Mutants of a nanobody against a Paenibacillus metal-dependent hydrolase

The target was a metal-dependent hydrolase from Paenibacillus, or possibly one domain of it: MVILPETAAESLAIRFMTYNIQHGMGMDASIDIERTAAVIADAGPDVVFLQEVDRFVSRSGGADQIKRLAELTGLPHAEFGRSIDLDGGEYGNGILSRYPLRRLALLELPGEEPRSALVCRAELSSDPEARQELHLIATHLDYGSERCQLDSALSIRQASKLWRGAPAVLGGDFNAMPGSSVLQELQNGEWRAAPGGLGIPTYPSTKPLCQIDYLLLNHSARWGETSVQAWTEREASDHLPLIMDAVLHF

The binder began as this nanobody, numbered sequentially along its chain: EVQLLESGGGEVQPGGSLRLSCAASGFTFSIARMSWYRQAPGKQREWVSEIFSFDITRYAESVKGRFTISRDNAKNTLYLQMSSLRAEDTAVYYCAKVLPSGPPGLASHWGQGTLVTVKP

All structures, and all judgments of stronger, weaker or unchanged binding, came from computation rather than measurement.

The first mutant put histidine in place of Ile56 in the binder's CDR2 and ranked far worse than the starting design, which remained the incumbent. Ile56 had rested against the target's Pro204, while the mutant could not be placed on the target with confidence. A polar ring was probably a poor substitute in that hydrophobic contact.

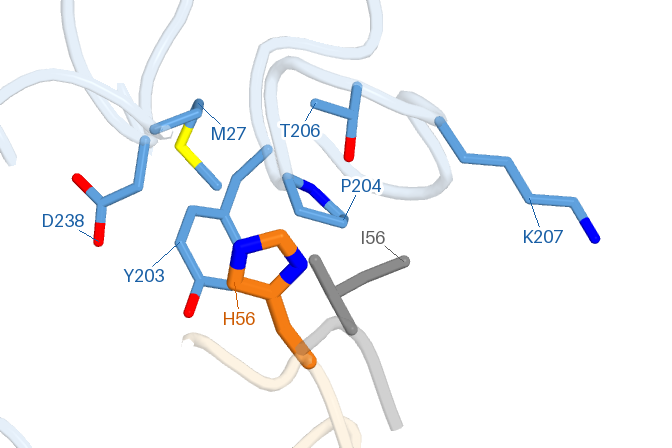
Histidine in place of Ile56 near target Tyr203, Pro204 and Thr206, with the old side chain gray, the new one orange and target residues blue. Here and below, any dashes link polar atoms that lie close in one sampled model; the text counts only contacts that most of the models share.

Glycine in place of Phe52 with lysine in place of Arg58, both in CDR2, also ranked far worse. Phe52 had lain against target Tyr203, and Arg58 had hydrogen-bonded to target Gln22 while contacting Met25 and Ala29. No reliable complex emerged. Losing either the aromatic ring or the flat guanidinium group could have been responsible.

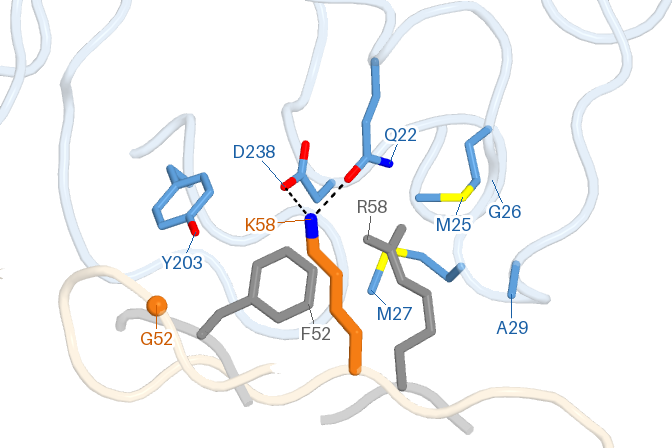
Glycine in place of Phe52 and lysine in place of Arg58, with target Gln22, Met25, Ala29 and Tyr203.

In CDR3, isoleucine in place of Ser101 ranked far worse. The serine had leaned on target Tyr91 and made backbone hydrogen bonds to Arg59 and Glu113, with a further bond from its hydroxyl to Glu113. The mutant's position was uncertain, but isoleucine has no hydroxyl, and its bulk may have crowded this polar site.

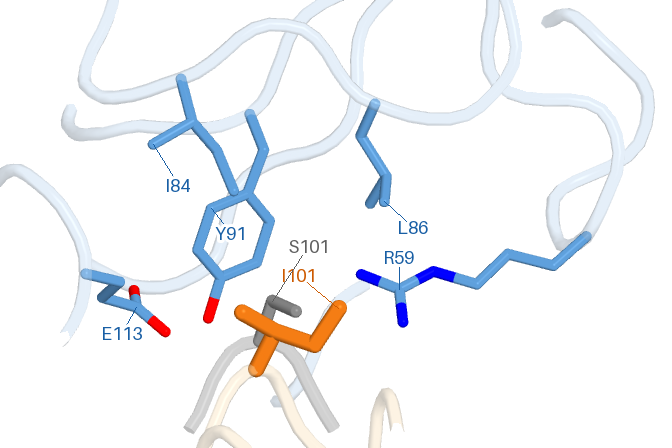
Isoleucine in place of Ser101, among target Arg59, Tyr91 and Glu113.

A CDR2 mutant with valine in place of Phe52 and tyrosine in place of Ser53 ranked worse. It removed the ring that had met target Tyr203 and added one where serine had only grazed that residue. Without a dependable model of the complex, neither mutation could be singled out.

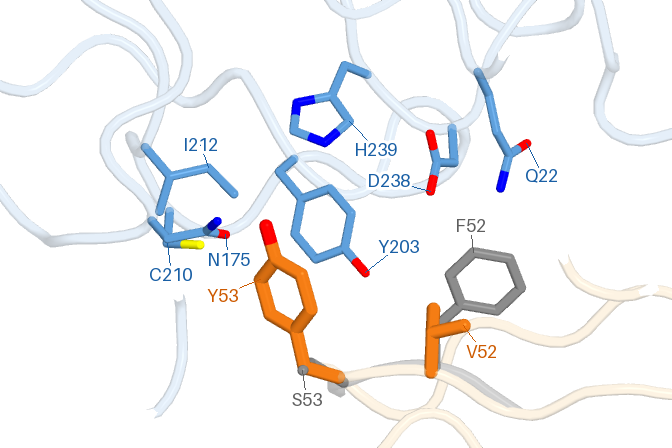
Valine in place of Phe52 and tyrosine in place of Ser53, overlaid on the incumbent's pose near target Tyr203 and Asp238.

Asparagine in place of Phe52, on its own, ranked far worse. No convincing binding arrangement was found. The inference was that a polar amide, which is costly to bury without hydrogen-bond partners, suited the surface of target Tyr203 poorly.

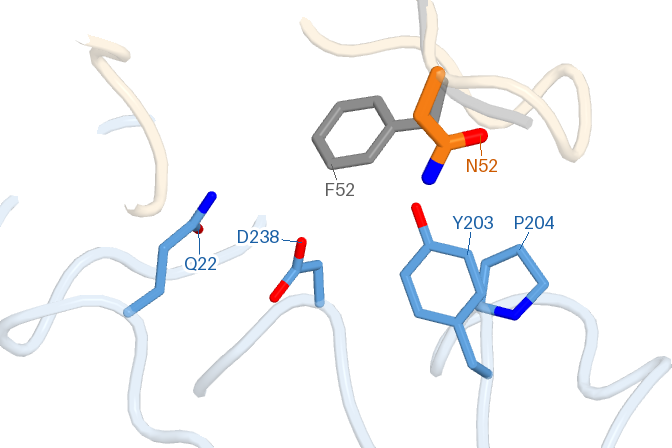
Asparagine in place of Phe52, overlaid on the incumbent's pose near target Tyr203 and Asp238.

With valine in place of Leu99 in CDR3, the design ranked far worse. The leucine had only brushed target Glu112 and Glu113, and the mutant had no trustworthy placement, so the contacts did not explain the loss. Valine branches closer to the backbone and may have altered the loop's shape.

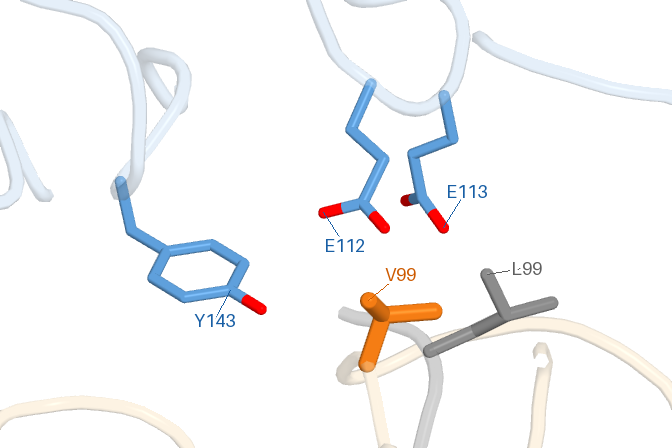
Valine in place of Leu99, beside target Glu112, Glu113 and Tyr143.

Serine in place of the neighboring Pro100 likewise ranked far worse. Proline had nestled against target Glu113, Arg115 and Tyr143, whereas the serine's contacts could not be established. The mutation plausibly cost both a packing surface and a useful restraint on CDR3.

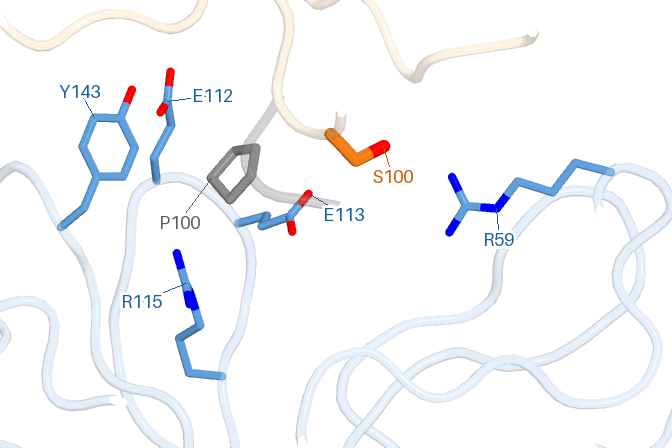
Serine in place of Pro100, overlaid on the incumbent's pose near target Glu113, Arg115 and Tyr143.

Glycine in place of Pro103, further along CDR3, ranked better and gave a new incumbent. This proline had made only glancing contact with target His23 and Met25, and glycine made similarly faint contact with target Arg59. Binder Pro100 also lost its packing against target Arg115. The contacts thus offered no clear reason for the gain, though a more flexible backbone may have eased strain in the loop.

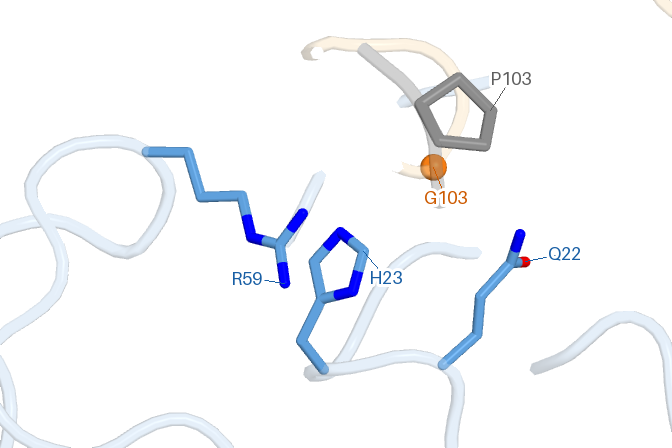
Glycine in place of Pro103, near target Gln22, His23 and Arg59.

On that background, tryptophan in place of Phe52 with glycine in place of Ser101 ranked far worse. In the incumbent, Phe52 lay against target Asp238, and Ser101 hydrogen-bonded to target Arg59, Tyr91 and Glu113. The mutant could not be positioned reliably. The larger ring, the missing hydroxyl or both may have been at fault.

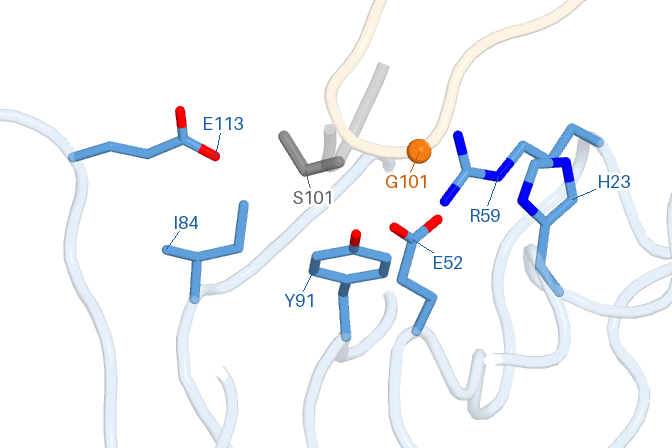
Glycine in place of Ser101, with target Arg59, Tyr91 and Glu113.

Pairing isoleucine in place of Phe54 with histidine in place of Ile56 gave a mutant that ranked far worse. Both original CDR2 residues had contacted target Pro204, and Phe54 had also covered Leu209 and Cys210. The new contacts were uncertain. Since His56 alone had already been damaging, this said little about isoleucine at position 54.

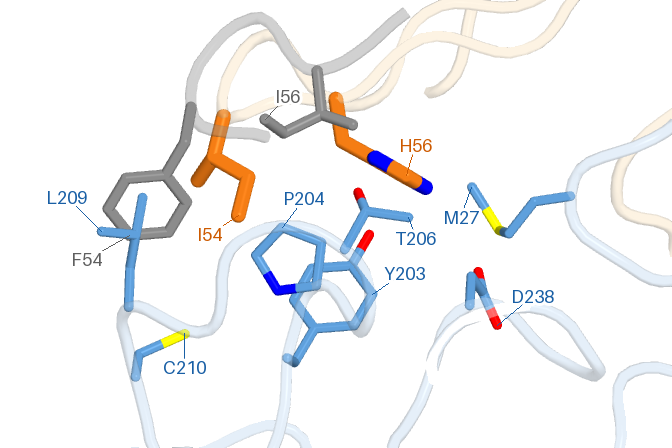
Isoleucine in place of Phe54 and histidine in place of Ile56, near target Pro204, Leu209 and Cys210.

Tyrosine in place of Arg58 ranked about level with the incumbent and was not kept. Like arginine, it hydrogen-bonded to target Gln22 and lay along Met25, Met27 and Ala29, suggesting that either long side chain with a polar tip could serve. Elsewhere, the binder lost the Arg33 salt bridge and Phe52 packing with target Asp238, as well as Leu99 packing with target Glu113, at no evident net cost.

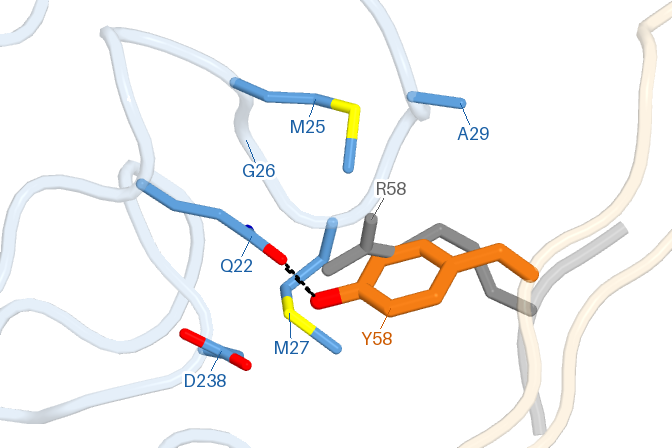
Tyrosine in place of Arg58, with target Gln22, Met25, Met27 and Ala29.

Arginine in place of Ser53 in CDR2 together with phenylalanine in place of Pro104 in CDR3 ranked far better, and both were carried forward. Phe104 kept the proline's contact with target Met25 and reached the target's Ile31, a hydrophobic pair suited to an aromatic ring. Arg53 merely skimmed target Met177 and Tyr203, much as serine had skimmed Tyr203 and Pro204. Binder Leu106 gained contact with target Asp87, while Arg33 lost its salt bridge and Phe52 its packing with target Asp238. This mutant alone could not apportion the credit.

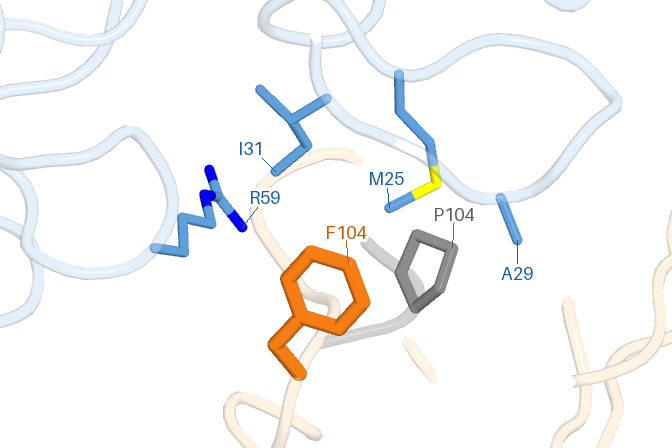
Phenylalanine in place of Pro104 near target Met25 and Ile31, with the earlier binder overlaid on the new pose.

Histidine in place of Arg58 with phenylalanine in place of the binder's Tyr59 ranked far worse. His58 retained contact with target Met27 but gave up arginine's packing with Met25 and Ala29 and its hydrogen bonds to Gln22 and the Gly26 backbone. Binder position 59 scarcely reached target Ala29 before or after. Binder Phe54 also came away from target Pro204 and Leu209, and new contacts with target Tyr143, Gly144 and Asn175 did not compensate. Histidine's shorter reach seemed the likelier cause, although it was not isolated.

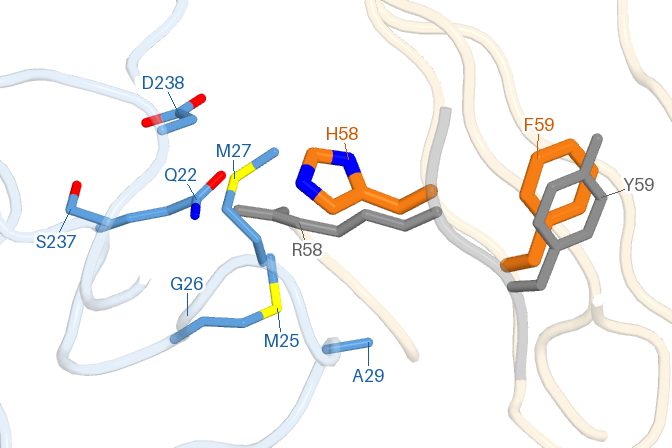
Histidine in place of Arg58 and phenylalanine in place of Tyr59, near target Gln22, Gly26, Met27 and Ala29.

Alanine in place of Arg53 ranked far worse. The faint contact with target Met177 disappeared, that with Tyr203 remained, and binder Phe104 parted from target Ile31. Arginine therefore mattered to the prediction, although its sparse contacts did not show why.

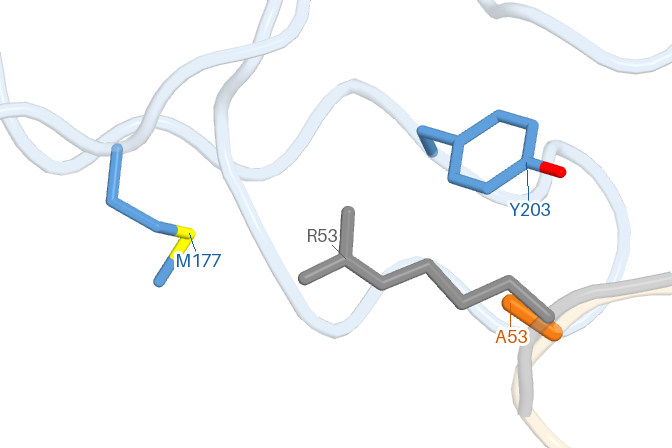
Alanine in place of Arg53, beside target Met177 and Tyr203.

The mutant with alanine in place of Phe52 ranked better and became the incumbent. By then the ring was making only marginal contact with target Gln22, Tyr203 and Asp238, and alanine still brushed Tyr203. A small nonpolar group may have fitted more easily once the ring had little to do. The earlier substitutions here had been polar or paired with other mutations, and all preceded Arg53 and Phe104.

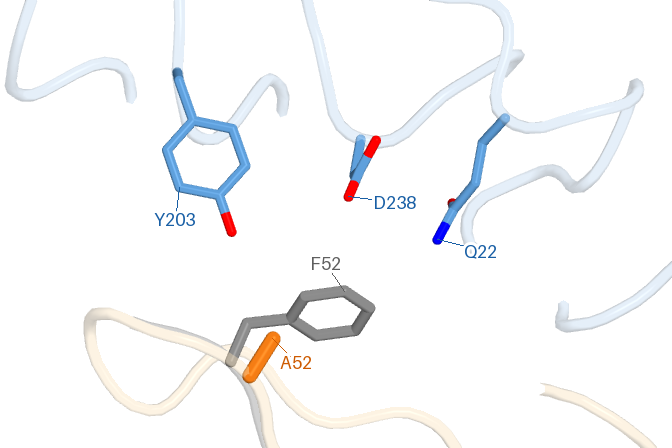
Alanine in place of Phe52, near target Gln22, Tyr203 and Asp238.

Tryptophan in place of Gly102 in CDR3 ranked worse. It exchanged glycine's backbone hydrogen bond to target Arg59 for packing against Leu86, while binder Arg33 and Arg58 gained salt bridges to target Asp238. The close backbone approach that glycine allowed was apparently worth more than these additions.

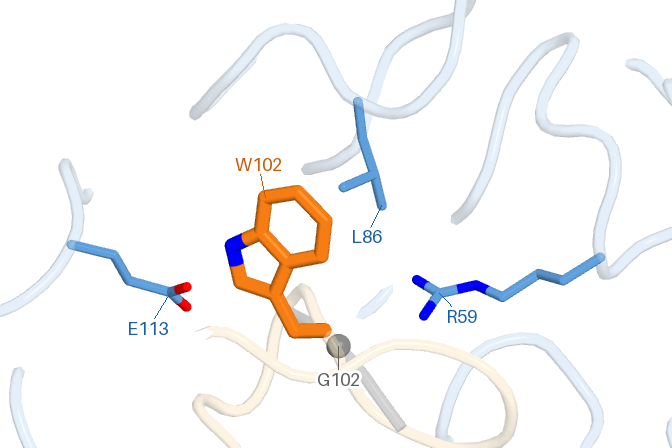
Tryptophan in place of Gly102, with target Arg59, Leu86 and Glu113.

The best design carried Ala52, Arg53, Gly103 and Phe104, ranked far better than the start and had a confidently predicted interface: EVQLLESGGGEVQPGGSLRLSCAASGFTFSIARMSWYRQAPGKQREWVSEIARFDITRYAESVKGRFTISRDNAKNTLYLQMSSLRAEDTAVYYCAKVLPSGGFGLASHWGQGTLVTVKP

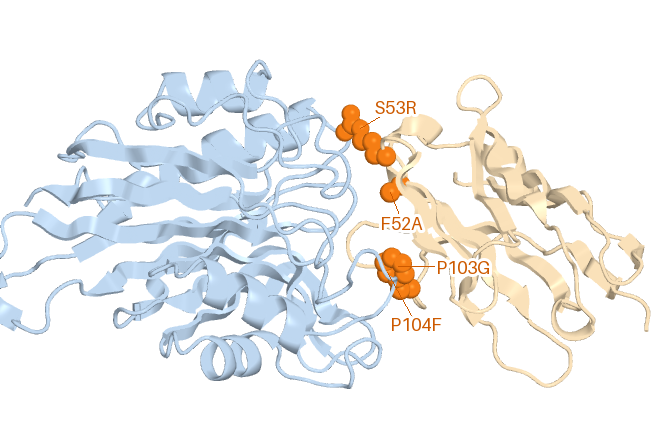
The whole final complex, with the target pale blue, the binder pale orange and side chains that differ from the start as orange spheres.

In CDR2, the predictions favored hydrophobic side chains around target Pro204, supplied by Ile56 and by Phe54, which also covered Tyr203, Leu209 and Cys210. Position 58 did best with a long hydrogen-bonding residue that reached target Gln22 while lying along Met27 and Ala29, and tyrosine matched arginine where it was tried. Arginine was strongly preferred to alanine at 53, and with Arg53 and Phe104 present, alanine was preferred to phenylalanine at 52.

In CDR3, they favored Leu99 and Pro100 against target Glu112, Glu113 and Tyr143, then small Ser101 and Gly102 for the hydrogen-bond network with target Arg59 and Glu113. Glycine suited 103, and phenylalanine at 104, tested only alongside other mutations, covered target Met25. Four further binder contacts were never varied: Ile31 with target Tyr143, Trp47 with Ala29, the Lys97 salt bridge with Glu112, and Leu106 with Arg59, Leu86 and Asp87. The predictions argued against polar replacements at 52 and 56, shortening Leu99, giving up Pro100, and adding bulk at 101 or 102.